# A minibinder against an anti-sigma factor antagonist

The target is an anti-sigma factor antagonist from Candidatus Marinimicrobia, or possibly one domain of it.

Target sequence: MKFENEVLNETLIIRVKDTTFDARGVKQFKRDMFLAISESDFKNIIVNLENVRMVDSTGLGGLLFAKRQTDIRGGRCYLVNPKSRIVSLLKISKLENIFDVVDTEQAALEAIA

Starting binder: MSEKIVELLDELGEKFSKMSKADIEYYKEKYIKEFASKLKSEEEKKLFYRIADRIFNSLAKAQ

Predicted structure:
């Protein structure tokens, strides 16, 4: 599972590069986030899902893990460009009000500012 | 970061998610220390403590 990460303006940006976000991906996602926590101060998290076509129940748990980290820090958790299948999964799981969904990373950064 | 640190942090977080705010405040230092003791090197323990502080010390207050 491949990720790109950066910290900008108190915000951790994690870009999911694979089309599936599942148990293996979530393990690596958590590793990257714990490392970022150790190296940087941030309170907001952006998860870029533009390349992701499939999120399973473990993947959804990974997104909730990210939300918990922002809650602890008093920040916001944005999902960038989740495909309609993923948006539908959030609605069915009654999680659509937990995450802020936006089309681009820039839109998320502007909303945080 | 070693796989062991990630596993311990995840497991500790799961443990606290099942506890009340009062229990978290009372037991957090004990459990953080207990989980850190399972790591072999002082460098790993130091990293674990730093991350655990940033994640868990505000948990009882943030809720």
């Amino acid at each position: 599972m491949k990720f790109e990460n950066e910290v900008l303006n108190e915000t951790l940006i994690i870009r999911v590069k694979d089309t599936t976000f599942d148990a293996r991906g979530v393990k690596q996602f958590k590793r990257d986030m714990f490392l970022a926590i150790s190296e940087s101060d941030f309170k907001n998290i952006i998860v870029n899902l533009e390349n992701v076509r499939m999120v399973d129940s473990t993947g959804l748990g990974g997104l909730l893990f990210a939300k918990r980290q922002t809650d602890i820090r008093g920040g916001r958790c944005y999902l960038v460009n989740p495909k309609s299948r993923i948006v539908s999964l959030l609605k069915i799981s009654k999680l659509e009000n937990i995450f802020d969904v936006v089309d681009t990373e820039q839109a998320a950064l502007e909303a945080i500012a | 970061m070693s796989e062991k640190i990630v596993e311990l942090l995840d497991e500790l977080g799961e443990k606290f998610s099942k506890m009340s705010k009062a229990d978290i405040e009372y037991y957090k230092e004990k459990y953080i220390k207990e989980f850190a003791s399972k790591l072999k090197s002082e460098e790993e323990k130091k990293l674990f403590y730093r991350i655990a502080d940033r994640i868990f010390n505000s948990l009882a207050k943030a809720q």

All structures and effects on binding described here are computed, so they are plausible estimates rather than measurements.

## The binder's first and third helices

Round 1 tests M1Q+I51V+I55Y+S58A, which ranks lower than the starting design, our first baseline. In that design, the binder's Met1, Ile51 and Ile55 all rest against the target's Phe34 and also reach its Leu35, Ser38 and Ile37, respectively, while binder Ser58 only grazes target Ile72. The variant cannot be placed reliably on the target. Changing the polarity or size of several side chains around one aromatic ring may spoil the fit, but no single mutation can be blamed.

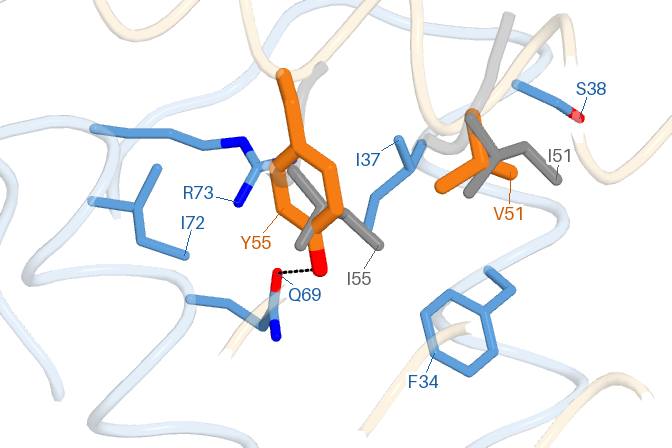
I55Y and I51V near target Phe34, Ile37 and Ser38, with old side chains in gray, new ones in orange and target residues in blue. Throughout, dashed lines are the polar contacts of just the one model drawn; a bond that most other predictions lack is treated as absent in the text.

In round 2, E3W+D10Y+R54H+S58W is predicted to diminish binding and is set aside. The binder's Glu3 and Asp10 form salt bridges with target Lys27 and Lys30, and its Arg54 donates hydrogen bonds to the target backbone at Ile37 and Ser40. Aromatic replacements remove the acidic charges, shorten the donor and add bulk beside target Ile72. Any of these could explain why no dependable pose emerges.

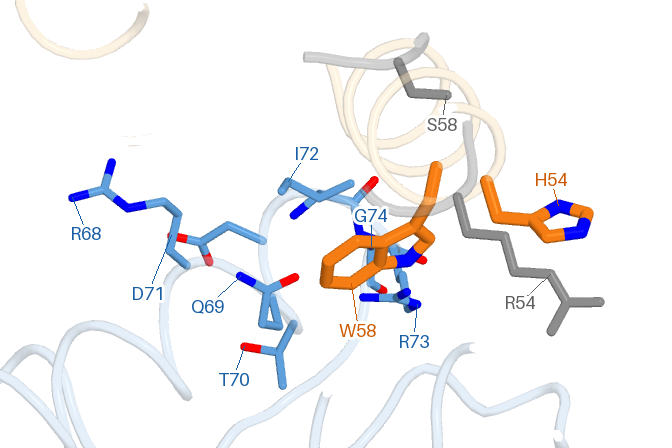
R54H and S58W, laid onto the baseline pose, with target Arg68 through Gly74.

Round 3 brings E3R+L47I+R54K+I55R, which also ranks below the baseline. Its binding geometry is unresolved, leaving only the old contacts to reason from. Binder Leu47 hardly meets the target, and lysine at 54 preserves the charge. The arginines are more suspect: one faces target Lys27 with a like charge, and the other replaces a hydrophobic contact with target Phe34 and Ile37.

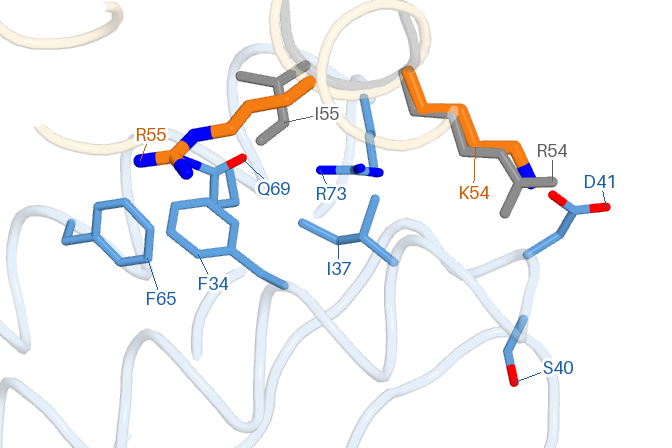
R54K and I55R, superimposed on the baseline pose, near target Phe34, Ile37, Ser40 and Asp41.

K18A, in round 4, is predicted to be neutral and is not kept. Neither lysine nor alanine at this helix 1 position makes a lasting contact with the target. Binder Glu3 stops packing against target Lys27, with no evident cost.

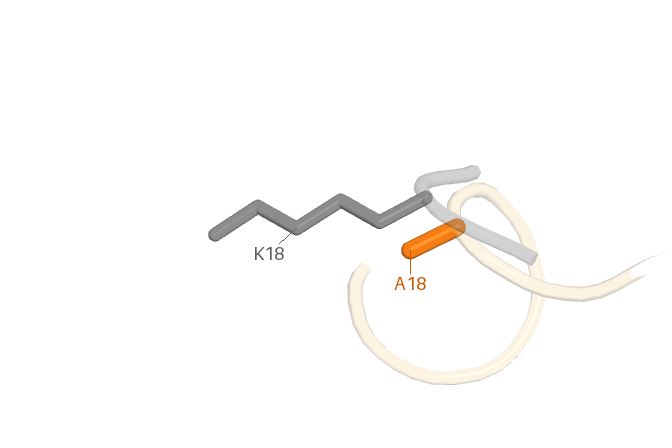
K18A, with no target residue close enough to draw.

## The binder's two ends and the patch around target Phe34

Round 5 introduces E3D+A62N, which is predicted to boost binding and becomes the baseline. The binder's shorter Asp3 keeps the salt bridge to target Lys27 and adds one to Arg31. Near the binder's other end, Ala62 only brushes the target, whereas the amide of Asn62 hydrogen-bonds to the backbone of target Ile72. Binder Met1 and Arg54 also gain packing against target Arg31 and Ser38, respectively. Both mutations add plausible polar anchors, so the credit cannot be divided.

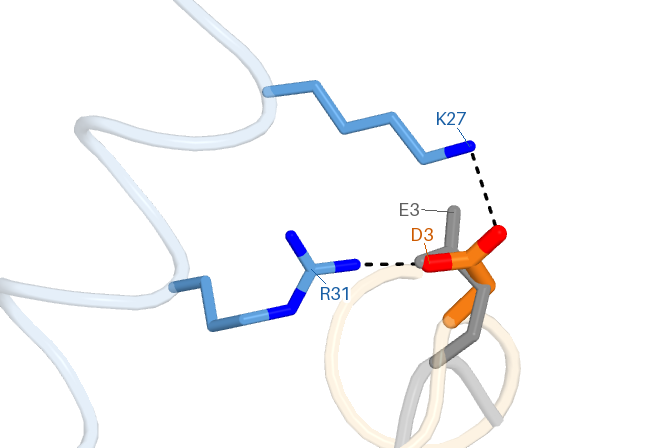
E3D beside target Lys27 and Arg31.

R50S is predicted to be deleterious in round 6 and is dropped. The binder's Arg50 lies against target Ser38, and with serine in its place the complex has no well-defined arrangement. Serine is probably too short to span the gap from helix 3, and it also gives up the positive charge.

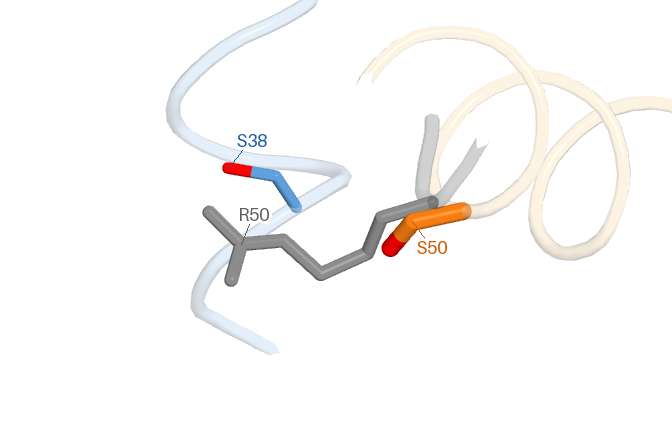
R50S beside target Ser38.

In round 7, M1A ranks far lower, and the methionine stays. Binder Met1 spreads across target Arg31, Phe34 and Leu35, while its backbone hydrogen-bonds to Arg31. Alanine could still offer that backbone, yet the variant has no trustworthy pose. The long, flexible hydrophobic side chain therefore seems to be what matters, even at the very tip of the chain.

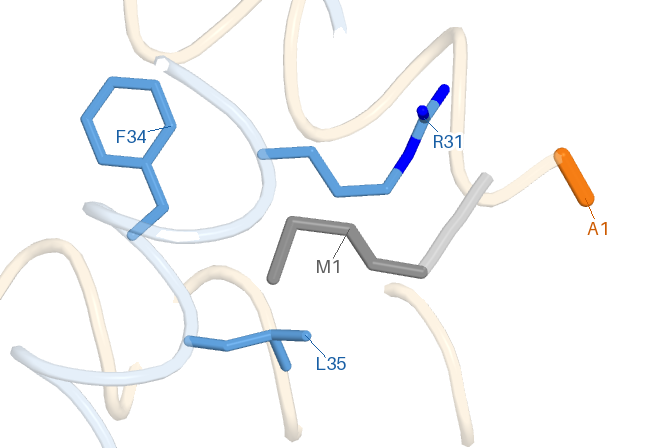
M1A, laid onto the baseline pose, with target Arg31, Phe34 and Leu35.

Round 8 tests I51E, which is predicted to destabilize the complex severely and is discarded. The binder's Ile51 sits against target Phe34 and Ser38, and the glutamate variant finds no convincing placement. A carboxylate here would probably have to shed water next to an aromatic ring, with no positive partner to compensate.

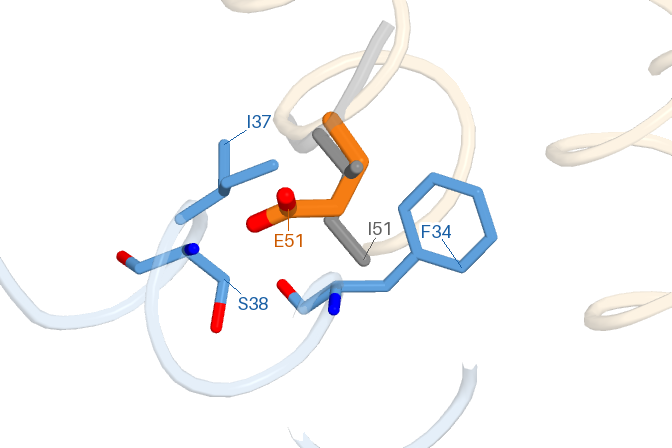
I51E, superimposed on the baseline pose, with target Phe34, Ile37 and Ser38.

L9F+I51L, in round 9, ranks far below the baseline and is not retained. Binder Leu9 and Ile51 touch target Phe34 from helices 1 and 3. Both replacements are hydrophobic, but the pose becomes uncertain. Shape evidently counts too: the larger ring at 9, the shifted branch point at 51, or both may disturb a close fit.

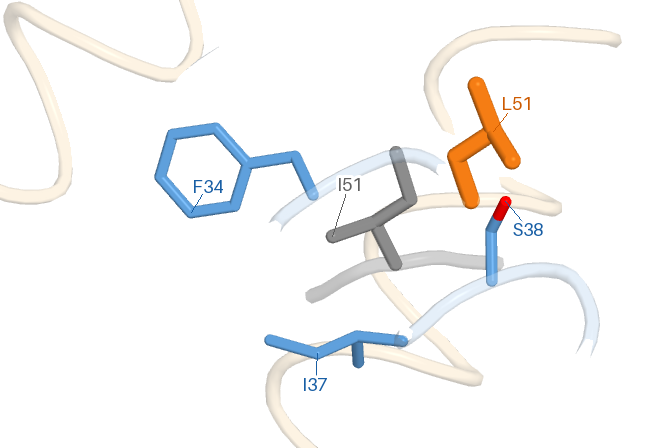
I51L near target Phe34, Ile37 and Ser38.

## Helix 2 and the edges of the contact surface

Round 10 tests K28H, which is predicted to be beneficial and is carried forward. This position in the binder's helix 2 has no steady contact with the target before or after, and the only change elsewhere is that binder Ile55 stops packing against target Ile37. The contacts do not explain the gain.

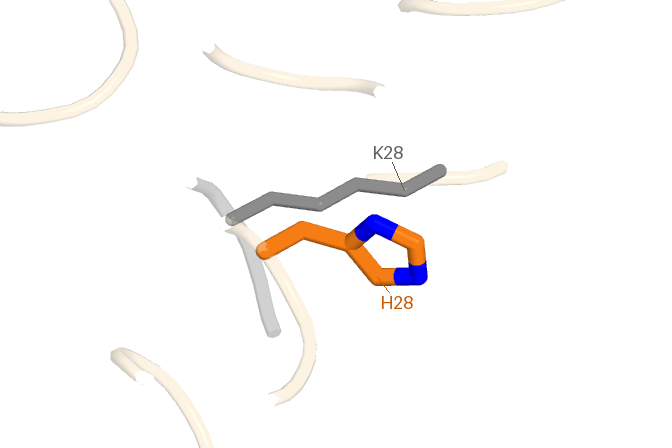
K28H, with no target residue within drawing range.

With E7D+R54K in round 11, the design ranks higher and becomes the new baseline. Binder Glu7 has no stable partner, but Asp7 pairs with target Lys27 as Asp3 gives up that salt bridge. Binder Val6 gains packing against target Lys27 and Lys30. Lys54 gives up arginine's packing on target Ser38 but keeps the hydrogen bonds to the Ile37 and Ser40 backbone and the salt bridge to Asp41. The rearrangement along helix 1 may be the source of the gain, though Asp7 is not tested alone.

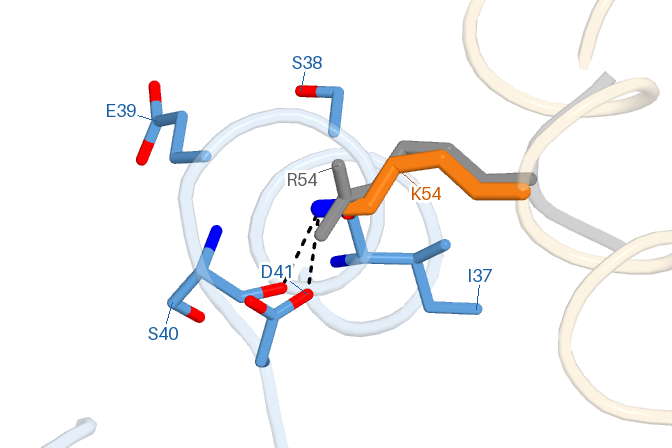
R54K beside target Ile37 through Asp41.

G13V, in round 12, is predicted to stabilize the complex and joins the baseline. With no side chain, binder Gly13 scarcely reaches target Arg68, whereas valine packs against target Phe34 and Phe65. Binder Ser17 also comes to rest on target Arg68, while Val6 loses touch with Lys30. Valine appears to fill vacant space beside the aromatic rings, and replacing a flexible glycine may steady the helix as well.

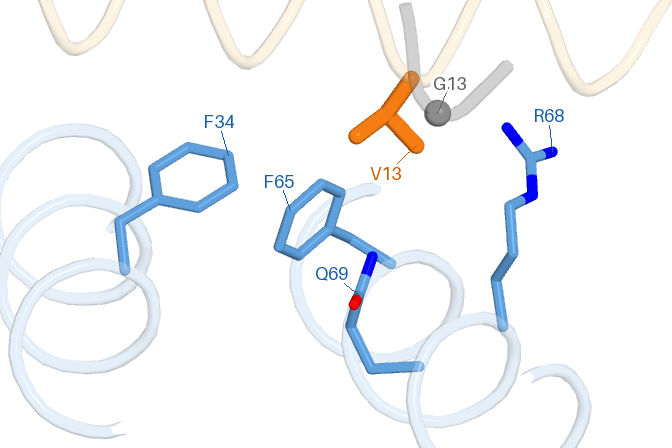
G13V among target Phe34, Phe65, Arg68 and Gln69.

Round 13 combines M1L+S2P+I51Q+K54L, which is predicted to diminish binding sharply and is rejected. No reliable pose remains. The set reshapes binder residue 1, stiffens the adjacent backbone near target Arg31 and puts a polar amide against target Phe34. Leucine at 54 also cannot donate side-chain hydrogen bonds or pair with target Asp41. These liabilities cannot be separated, although positions 1 and 51 have each proved sensitive alone.

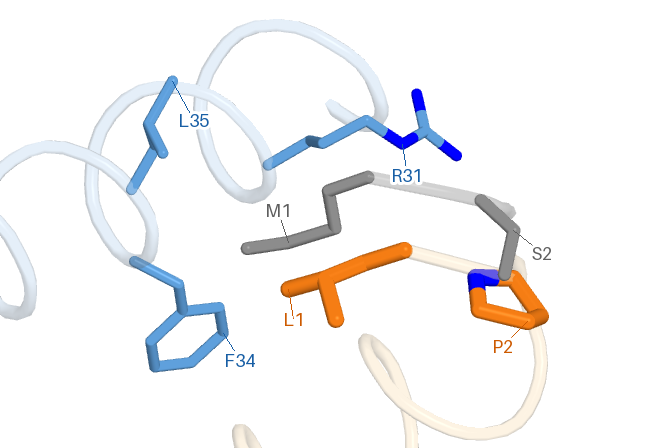
M1L and S2P near target Arg31, Phe34 and Leu35.

In round 14, R50K ranks about level with the baseline, so arginine remains. Like arginine, the binder's lysine hydrogen-bonds to the backbone of target Ser38, and it packs against that residue too. Together with the serine result, this suggests that a long, positively charged donor suffices.

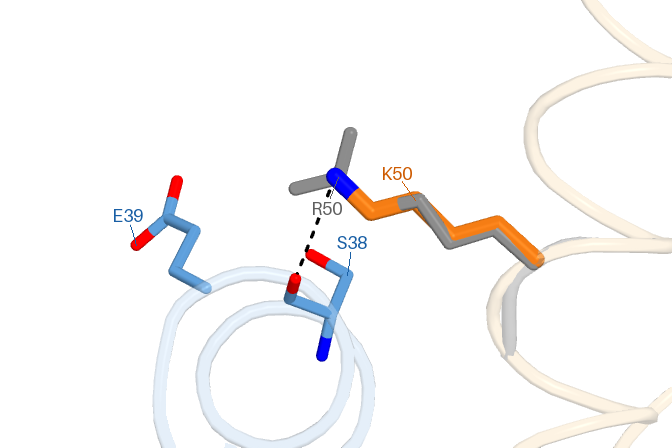
R50K beside target Ser38 and Glu39.

A22K is predicted to leave binding essentially unchanged in round 15 and is not adopted. Neither residue at this helix 2 site engages the target, so the added charge presumably sits in solvent.

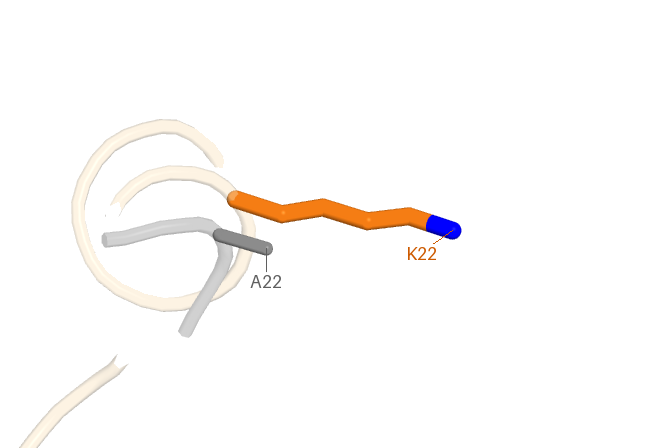
A22K, with no target residue near enough to show.

## Target Arg68 to Gly74, and the loop at Ser40 and Asp41

Round 16 tries V13E+E14W+S17D+N62E, which ranks lower and leaves the baseline as it is. The variant is nonetheless rich in polar contacts. Binder Glu13 and Asp17 form salt bridges with target Arg68, Glu13 hydrogen-bonds to target Gln69, and Glu62 bonds to the backbone of target Gly74 instead of Ile72. Binder Trp14 only skims Arg68.

Meanwhile, binder position 13 loses target Phe65, position 62 loses target Arg73, and Ile55 no longer packs against Phe34, although Val6 regains Lys30. Exposed salt bridges compete with water, so they may not repay the lost packing and the cost of holding a charge near Phe34.

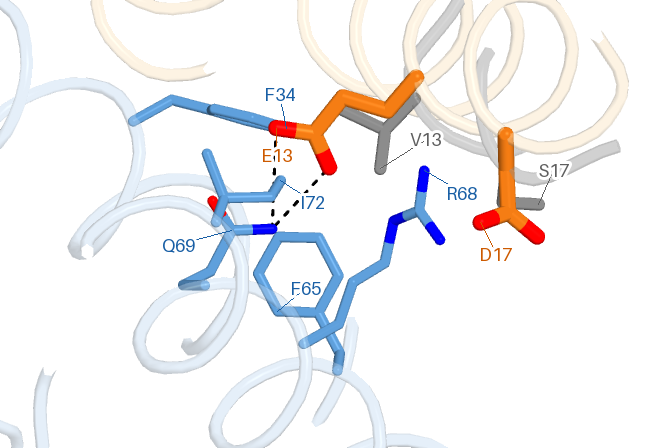
V13E and S17D with target Phe34, Phe65, Arg68, Gln69 and Ile72.

S17V+Y26K+K54R+S58A, in round 17, is predicted to boost binding and becomes the baseline. Binder Val17 lies against target Arg68 as serine did, offering a more hydrophobic surface to the arginine's hydrocarbon stem. Ala58, which also suits a helix better than serine, turns a glancing contact into packing against target Arg73. The restored Arg54 regains target Ser38 and keeps the polar contacts of lysine, while position 26 stays clear of the target. Better nonpolar contact is a reasonable explanation, but no mutation is isolated.

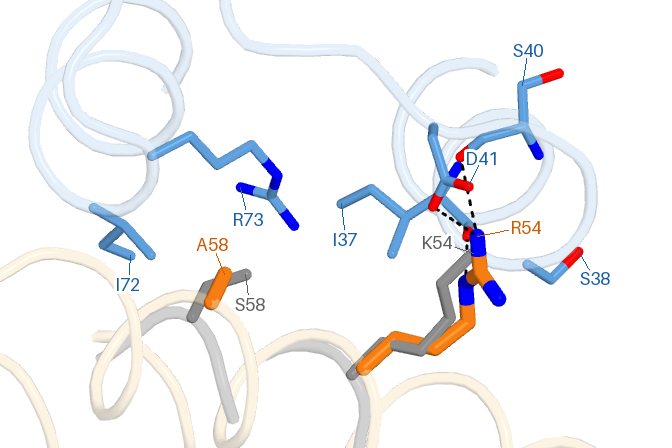
K54R and S58A with target Ile37, Ser38, Ser40, Asp41, Ile72 and Arg73.

Round 18 tests S37A, which is predicted to be neutral and is left out. This serine belongs to the binder's helix 2, and neither it nor alanine holds any steady contact with the target.

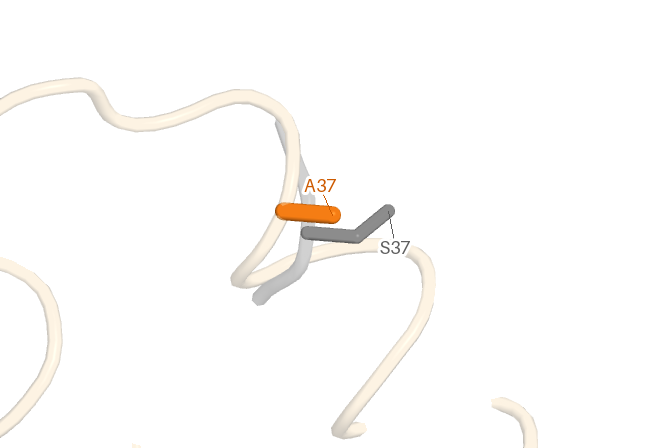
S37A, with no target residue close enough to appear.

In round 19, R50K+R54K ranks about the same, and the baseline keeps both arginines. The binder's lysines preserve the hydrogen bonds to the target backbone at Ile37, Ser38 and Ser40, along with the salt bridge to Asp41. Position 54 loses its packing on target Ser38 and binder Ala58 loses target Arg73, while Val13 picks up target Arg68. Either basic residue seems adequate at these sites, which suggests that the exchanges at 54 contribute little to the gains in rounds 11 and 17.

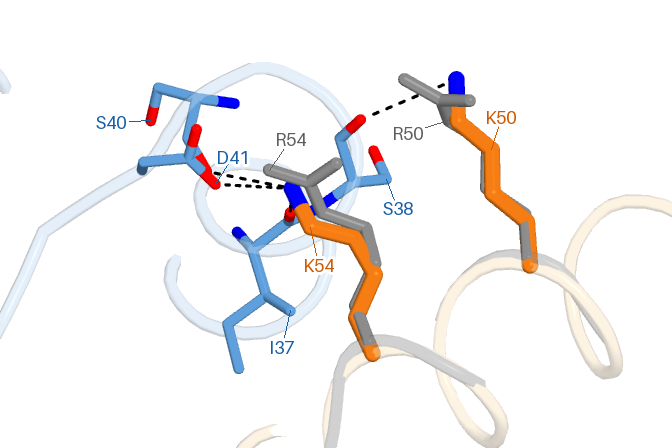
R54K and R50K with target Ile37, Ser38, Ser40 and Asp41.

## The whole interface

The best design is the one from round 17, which differs from the start by E3D+E7D+G13V+S17V+Y26K+K28H+S58A+A62N. It ranks far higher than the starting binder, and its interface is predicted with confidence.

Final binder: MSDKIVDLLDELVEKFVKMSKADIEKYHEKYIKEFASKLKSEEEKKLFYRIADRIFNALAKNQ

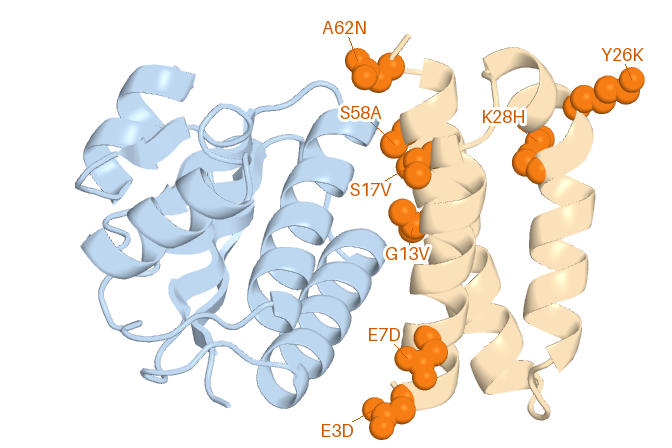
The final complex, with the target in pale blue, the binder in pale orange and side chains that differ from the start as orange spheres.

Above all, the predictions favor a close hydrophobic fit around target Phe34, supplied by binder Met1, Val6, Leu9, Val13, Ile51 and Ile55. Single mutations support a long nonpolar side chain at 1, valine over glycine at 13, and isoleucine over an acid at 51.

Around this core, they favor binder aspartates at 3, 7 and 10, facing target Arg31, Lys27 and Lys30, and either arginine or lysine at 50 and 54 to reach the target's Ile37 to Asp41 stretch. On the remaining flank, binder Glu14 and Val17 meet target Arg68, Ala58 and Leu59 pack against Arg73 and Ile72, and Asn62 hydrogen-bonds to the backbone of Asp71 and Ile72. These peripheral preferences are less certain, since most rest on combined mutations or on contacts alone.

The predictions argue against shortening binder residues 1 or 50 and against placing charge beside target Phe34. More tentatively, they disfavor reshaping the hydrophobic side chains already fitted around that ring, or trading their packing for extra salt bridges.